# Recognizing a helix and neighbouring loops on an archaeal H protein

The surface covered in this study belongs to a probable glycine cleavage system H protein from a Candidatus Bathyarchaeota archaeon. It comprises a helix near the C-terminus, the tail that follows it and several nearby loops, where exposed hydrophobic side chains mingle with charged ones. The binder is an 87-residue miniprotein with four helices.

Target sequence: MKVNGYEVCDGLYYIEQHSWVKIEGETCKVGVTDYFQKMVRGWAFRKPTDIVYVGLPQVGLKARKGDPIASIESAKAVSDMHTPLSGEVMEVNIELLDNPGVIGESPYEKGWVAIIKPSHLEDEVKNLMTAEGYKKHLESLIDIKNQEYTEMLKKVGLQN

Starting binder: SDDMLKGILKNYLYDLIHLDNDDMAFESAKKSVSELSRKEIKRLKEIAEETLKDAKKSEGDKSGKRLTKKAIRGLKRLIRHLERRLQ

Predicted structure:
Amino acid sequence: MKVNGYEVCDGLYYIEQHSWVKIEGETCKVGVTDYFQKMVRGWAFRKPTDIVYVGLPQVGLKARKGDPIASIESAKAVSDMHTPLSGEVMEVNIELLDNPGVIGESPYEKGWVAIIKPSHLEDEVKNLMTAEGYKKHLESLIDIKNQEYTEMLKKVGLQN
Amino acid sequence: SDDMLKGILKNYLYDLIHLDNDDMAFESAKKSVSELSRKEIKRLKEIAEETLKDAKKSEGDKSGKRLTKKAIRGLKRLIRHLERRLQ
Repeated sequence: MKVNGYEVCDGLYYIEQHSWVKIEGETCKVGVTDYFQKMVRGWAFRKPTDIVYVGLPQVGLKARKGDPIASIESAKAVSDMHTPLSGEVMEVNIELLDNPGVIGESPYEKGWVAIIKPSHLEDEVKNLMTAEGYKKHLESLIDIKNQEYTEMLKKVGLQN
Repeated sequence: SDDMLKGILKNYLYDLIHLDNDDMAFESAKKSVSELSRKEIKRLKEIAEETLKDAKKSEGDKSGKRLTKKAIRGLKRLIRHLERRLQ
């Protein structure tokens, strides 16, 4: 599904910091959302700046929910990816070392960042957003930006 | 036309708000400017200078102070670029 041109995949859970999680039995796959990677790359360019670097976590890292565990970098911006769940990093997507642009091409599939064995899944899953909840979060965020744009145009005399 | 040139300026301000990355907004604006004639660049500079003047008048207002400062910085940056293109 799309929200103002940003993809949101059904069947995933989300956090406000724009990470997704796919729960698959005893482990969880995690990555960044379409919104996240577009903000890092810049959306306004006709040919947006590609993702040029991914700082992956070490396998065996034990992280708490909300900790930064990876970094996603373009030529102009770097942003931390925050883990949606507490747990241990079991695997990282080593393809991102050679092909970081895959995050921009396929953020929900080929662009996964880590596989985590969650330590508090039953309690923590209650705090995750569904795809519908994240969609509403994005709509609210984009509405605020649109209101700020309208206000800016009024202040500078370009409303008409 | 002035509508087209105002459109370029509006798109630049849109990107300053929506991208949260002033450098990326500016690069997009430079691309749009690169397609303009010298006459159009002169006219866009005049419009941007009028816009900057209006933004500075709003600087005394407490509401939207962050947005006003952002517009002023962005407009000054664009005007400097247009001046360089006219040299």

All structures and binding outcomes here are computed predictions, with no affinity measurements behind them.

Initially, binder helices 1 and 4 meet the target helix around K145 to M152, helix 2 touches target F45, and helix 3 covers target V156 and L158. Each trial mutates the baseline, the best design so far. Mutations always refer to the binder and are made in groups, so their individual effects remain uncertain.

## Trial 1: K10V and S58D

This pair is predicted to impair binding severely. In the baseline, K10 of helix 1 lies against target L158 and hydrogen-bonds to the tail's backbone, while S58 of helix 3 bonds to the backbone of target K155. The variant has no reliable pose, but valine plainly lacks lysine's reach and amino group. The starting design remains the baseline.

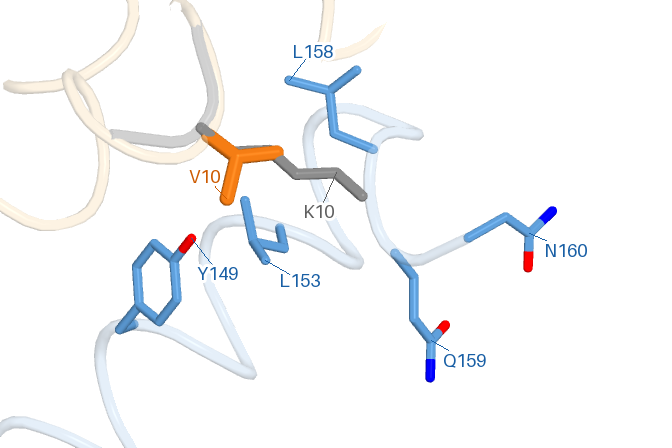
K10V near target Y149, L158 and N160, with the variant overlaid on the earlier pose; in close-ups, old side chains are gray, new ones orange and target residues blue. Each close-up shows one of several predicted models, with close polar atoms joined by dashes; a bond that most other predictions lack is treated as absent in the text.

## Trial 2: N11E and H18F

These helix 1 mutations are expected to enhance affinity. N11 has no lasting contact, whereas E11 rests against target F45 and R46 and forms salt bridges with R46 and K76. F18 gives up histidine's hydrogen bond to target N146, but stays against K145 and N146 and also reaches M39.

Elsewhere, binder Y14 gains target F45, binder D15 pairs with K76, and binder M24 meets V78. Acids facing basic loops and a nonpolar ring beside methionine are both plausible gains. Both mutations enter the baseline.

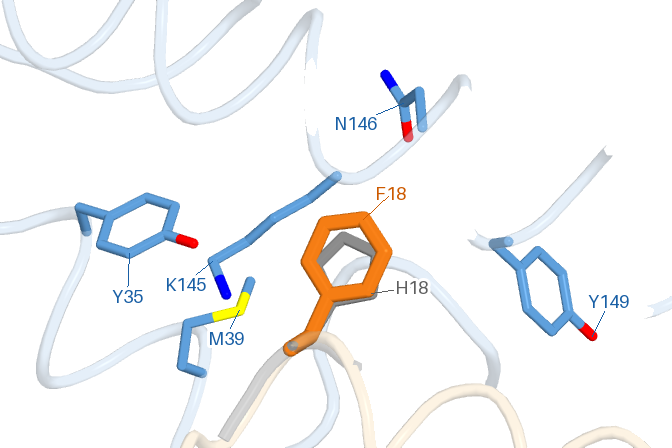
H18F among target Y35, M39, K145, N146 and Y149, with the old binder overlaid on the new pose.

## Trial 3: F18K, K31I and L67T

A large reduction in affinity is expected from this combination. No dependable complex emerges, so only the baseline contacts offer clues. Lysine replaces the F18 ring with a positive charge beside target K145, and threonine shortens L67, which links helix 4 to target E148, E151 and M152. K31 of helix 2 only grazes target A75. The baseline stands.

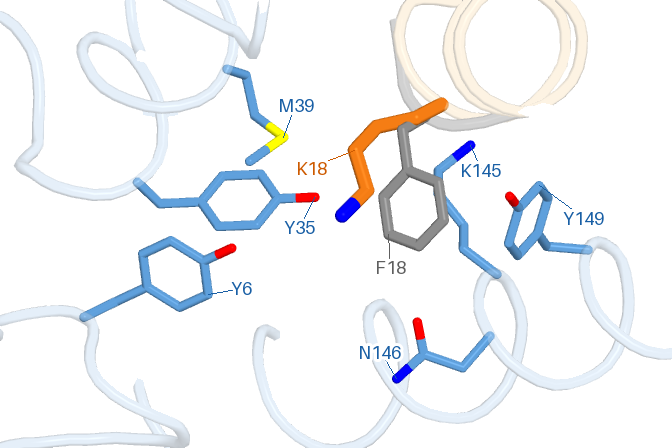
F18K beside target M39, K145 and N146.

## Trial 4: K10E, E11R and I17V

Together these are predicted to impair binding sharply, and the pose becomes uncertain. Both K10E and E11R reverse a charge, and arginine at 11 would probably be repelled by target R46 and K76. Valine also trims I17, which nestles among target K145, E148, Y149 and M152. None is retained.

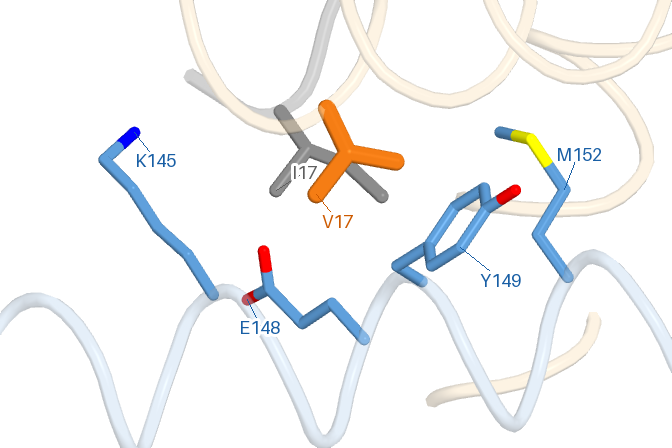
I17V against target K145, E148, Y149 and M152.

## Trial 5: E11V, I17K and L67V

Affinity is expected to fall steeply with these mutations. Without a credible pose, the explanation is an inference: V11 cannot form salt bridges, K17 brings charge into a largely nonpolar contact with target Y149 and M152, and V67 has less reach than leucine. The baseline is unchanged.

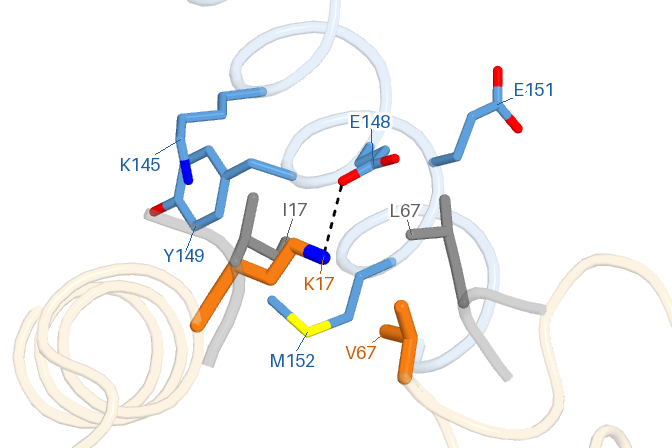
I17K and L67V along target K145, E148, Y149, E151 and M152.

## Trial 6: L9N and M24L

This variant is predicted to bind far more weakly, and it cannot be placed with confidence. In the baseline, L9 of helix 1 touches target L158, and M24 of helix 2 lies along the strand at target V78 and S79. Asparagine removes a hydrophobic partner for L158, while branched leucine may fit the strand less well than flexible methionine. Both are discarded.

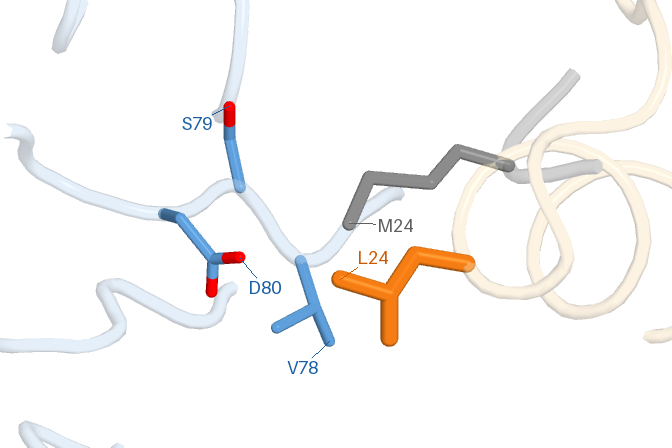
M24L near target V78, S79 and D80, with the variant overlaid on the earlier pose.

## Trial 7: F18L and D20L

The double leucine substitution is expected to reduce affinity greatly. D20, in the loop after helix 1, normally forms a salt bridge with target K145, which leucine cannot do. L18 stays hydrophobic but lacks the flat ring that meets target M39. Either loss could matter, although no trustworthy pose is available to show it. The baseline holds.

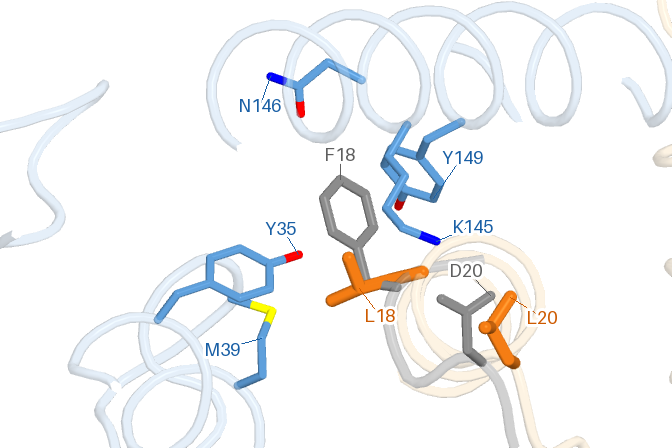
F18L and D20L near target M39, K145 and N146, with the variant overlaid on the earlier pose.

## Trial 8: L9F, Y14N and G64Y

These changes are predicted to impair binding substantially. Binder Y14 spans target A44, F45 and Y149, whereas N14 keeps only Y149. F9, though larger than leucine, merely brushes target L158. Binder E11 also loses F45 and its salt bridge to R46.

Y64, replacing a loop glycine, adds a hydrogen bond to target Q147 and contact with E151, and binder E35 picks up F45. These additions apparently cannot offset the loosening of helix 1, and the variant is dropped.

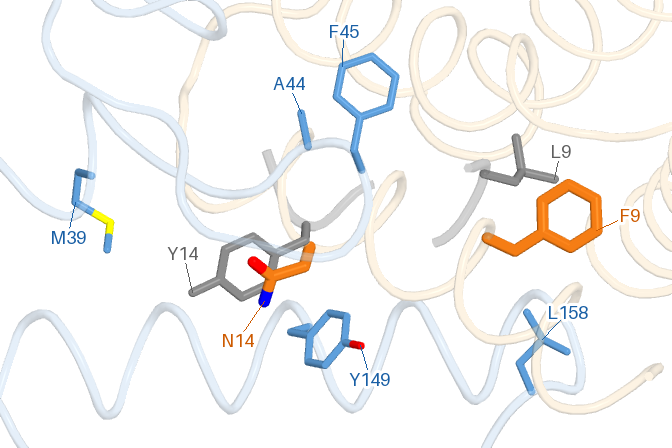
Y14N and L9F with target A44, F45, Y149 and L158.

## Trial 9: E11Q and A55G

Here the prediction is a large loss of affinity. Glutamine preserves the size of E11 but removes the charge that pairs with target R46 and K76. Glycine removes the methyl group touching target V156 and may destabilize helix 3. Even these small changes leave the pose unresolved, and neither is kept.

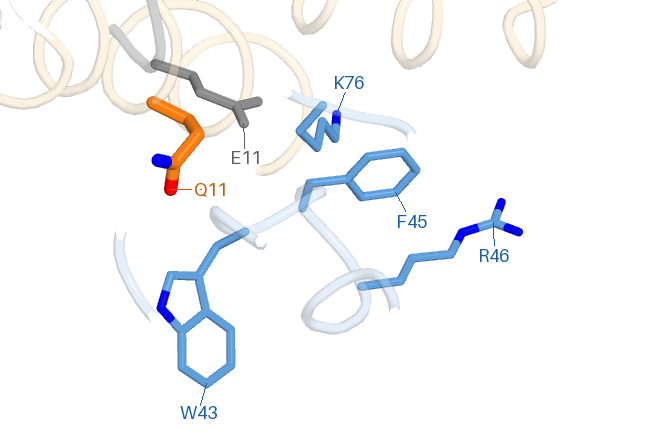
E11Q beside target W43, F45, R46 and K76.

## Trial 10: E11N, M24Q and D54N

This set is expected to reduce affinity drastically. Back at asparagine, position 11 loses its salt bridges and only skims target W43 and K76. Binder Y14 loses target F45, and helix 4 sheds contacts with E151 and M152.

Q24 shifts to target A77 and hydrogen-bonds to the backbone of V78. N54, in helix 3, stays against target V156 and adds a bond to its backbone. The lost charge pairing and packing probably outweigh these new bonds, so the baseline stays.

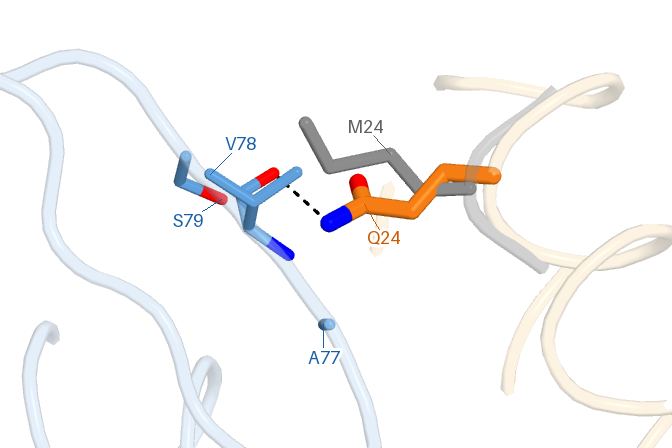
M24Q beside target A77, V78 and S79.

## Trial 11: L19H, A55D and R66L

Binding is predicted to be much poorer with these substitutions, which yield no convincing pose. Leucine cannot maintain the salt bridge from R66 of helix 4 to target E148, and D55 puts a charge where alanine meets target V156. L19 has only glancing contact with target M39 and A77, so its role is unclear. None is carried forward.

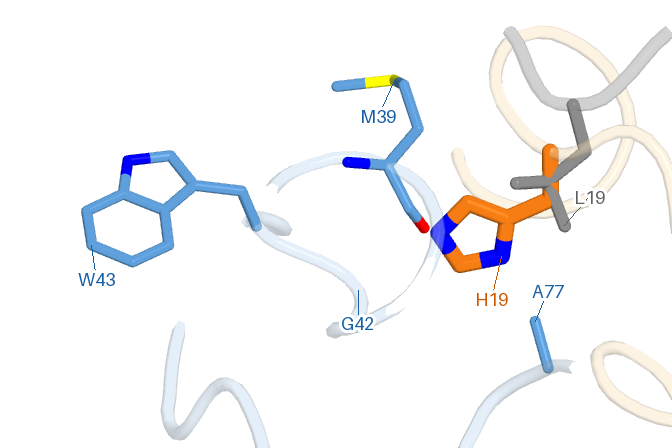
L19H near target M39, G42, W43 and A77.

## Trial 12: K10W, I17Y and S58W

Introducing these aromatic residues is expected to reduce affinity severely. Their placement is uncertain, but the rings may crowd sites fitted by smaller side chains, particularly that of I17 against the target helix. Tryptophan is also a poor mimic of K10, whose flexible chain touches target F45 and L158 and bonds to the tail. The baseline is retained.

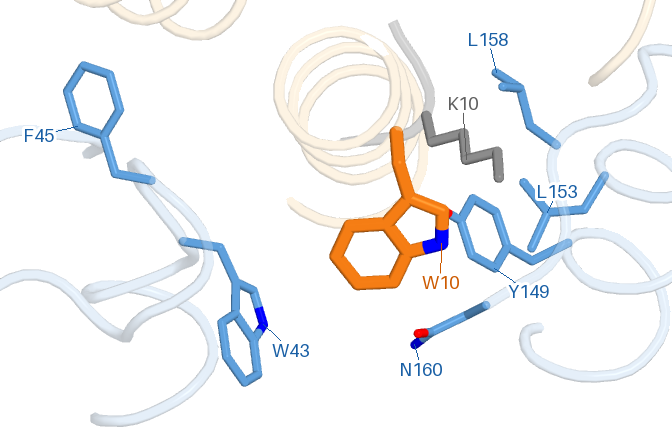
K10W among target F45, Y149, L158 and N160.

## Trial 13: Y14L, D15A and L67A

This trio is predicted to impair binding heavily. Like asparagine before it, L14 keeps target Y149 but loses A44 and F45, suggesting that a large ring is needed to span them. A15 forfeits the salt bridge to target K76, and A67 reaches only E148.

Although binder T68 gains target M152, binder L13 and I17 both lose it, and E11 parts from R46. The variant is set aside.

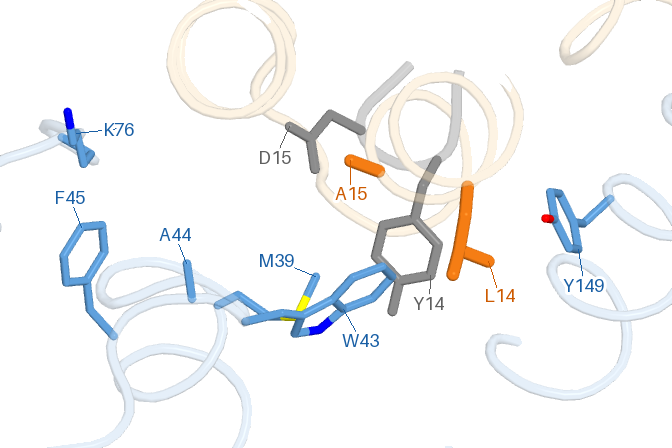
Y14L and D15A near target A44, F45, K76 and Y149.

## Trial 14: D20Y, S58Y and S63A

Much weaker binding is expected from these mutations. Y20 loses the salt bridge to target K145 and finds no steady partner. Y58 still touches target K155 but lacks serine's hydrogen bond, while loop residue A63 keeps its bond to K155, made through the binder backbone. Binder E11 and Y14 also lose F45, a distant effect that the local changes do not readily explain. The baseline is kept.

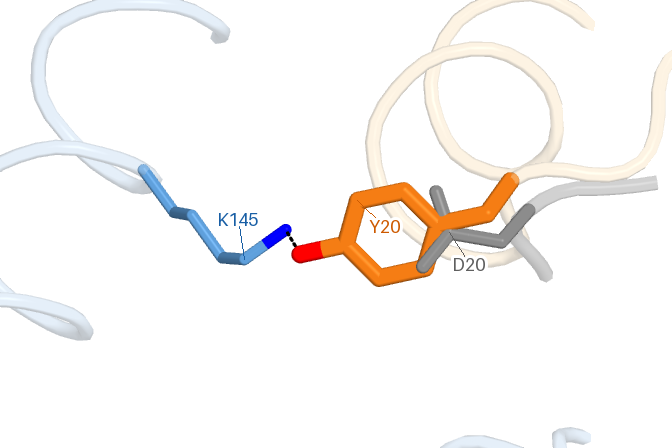
D20Y beside target K145, with the old binder overlaid on the new pose.

## Trial 15: T51A, D54N and S63D

These mutations are predicted to improve binding. In helix 3, A51 keeps target V156 but releases L158, N54 adds a hydrogen bond to the V156 backbone, and A55 gains a backbone-to-backbone bond with K155. D63 preserves the loop's backbone bond to K155, whose positive charge may suit an acid nearby. Meanwhile, binder S58 loses K155 and L67 loses M152.

Helix 3 may now sit better against the end of the target helix. Its amide at 54 can donate a hydrogen bond, as aspartate cannot, though trial 10 shows that D54N does not guarantee a gain. All three mutations join the baseline.

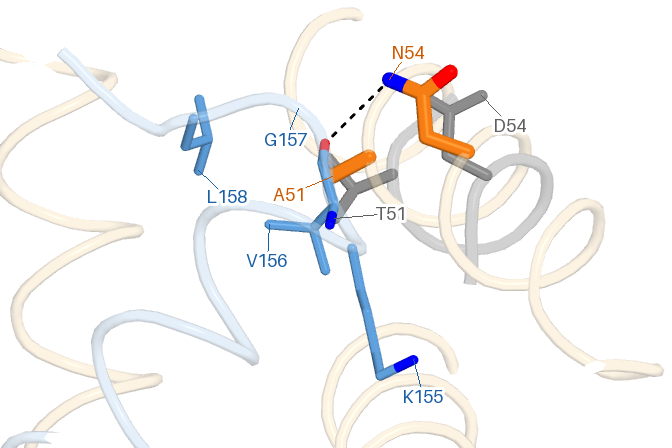
D54N and T51A beside target K155, V156, G157 and L158.

## Trial 16: L13Y, F18E and K31F

Affinity is expected to drop sharply in this variant. Y13 extends from target M152 to Y149 and V156. E18 hydrogen-bonds to target Y35 and stays against M39 and K145, while F31 trades a bond to the A75 backbone for nonpolar contact.

However, binder K10 loses target F45, E11 no longer lies against R46, and D20 loses its salt bridge with K145. The extra bulk at 13 or charge at 18 may displace helix 1. The baseline from trial 15 stands.

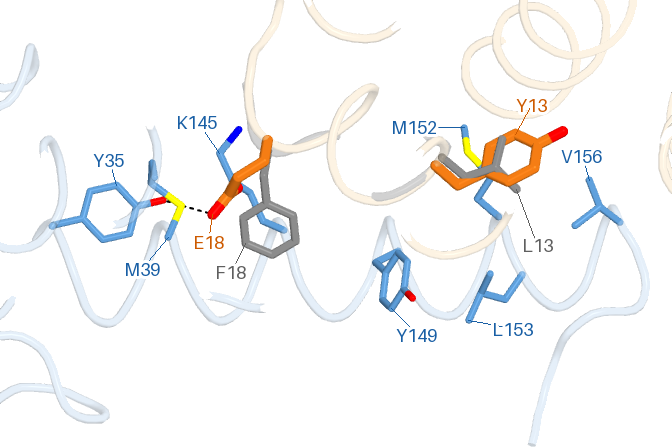
F18E and L13Y with target Y35, M39, K145, Y149, M152 and V156.

## Trial 17: A51D and R66K

The pair is predicted to impair binding greatly. D51 touches target V156 and L158, as threonine did, but sets a charge against these hydrophobic residues. K66 remains positive yet fails to hold target E148, perhaps because it lacks arginine's reach and broad guanidinium group. Helix 1 also loses contacts with target A44, F45 and L158. Neither mutation is adopted.

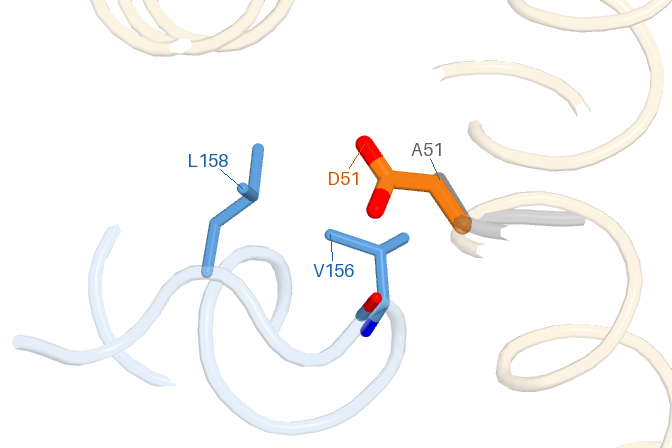
A51D against target V156 and L158.

## The resulting design

The best design is the baseline from trial 15, carrying N11E, H18F, T51A, D54N and S63D. It is predicted to bind far better than the start, with a confidently modelled interface.

Final binder: SDDMLKGILKEYLYDLIFLDNDDMAFESAKKSVSELSRKEIKRLKEIAEEALKNAKKSEGDKDGKRLTKKAIRGLKRLIRHLERRLQ

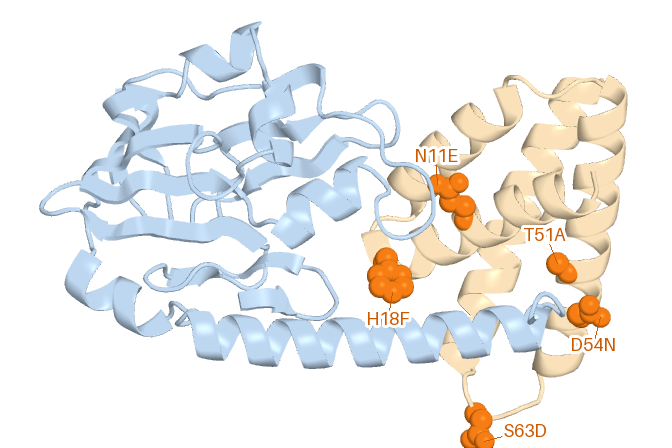
The final complex, with the target pale blue, the binder pale orange and side chains that differ from the start as orange spheres.

## What this surface asks of a binder

The predictions favor an interface carried by helix 1, with acids at 11 and 15 facing target R46 and K76, and another at nearby position 20 facing K145. They favor aromatic rings at 14, spanning target F45 and Y149, and at 18, beside M39. Aliphatic residues suit 9, 13 and 17, against target L158 and M152, while lysine at 10 reaches the tail's backbone.

Around this core, the favored pattern is methionine at 24 along the target strand, small residues at 51 and 55 by the end of the target helix, an amide at 54 for the V156 backbone, and aspartate at 63 near K155. Arginine at 66 and leucine at 67 engage target E148.

The predictions argue against removing the paired charges, shrinking the aromatic rings, adding bulk to fitted sites, or placing charge against target V156. These preferences are inferred from grouped mutations, but a recurring lesson is that new peripheral contacts do not appear to compensate for loosening helix 1.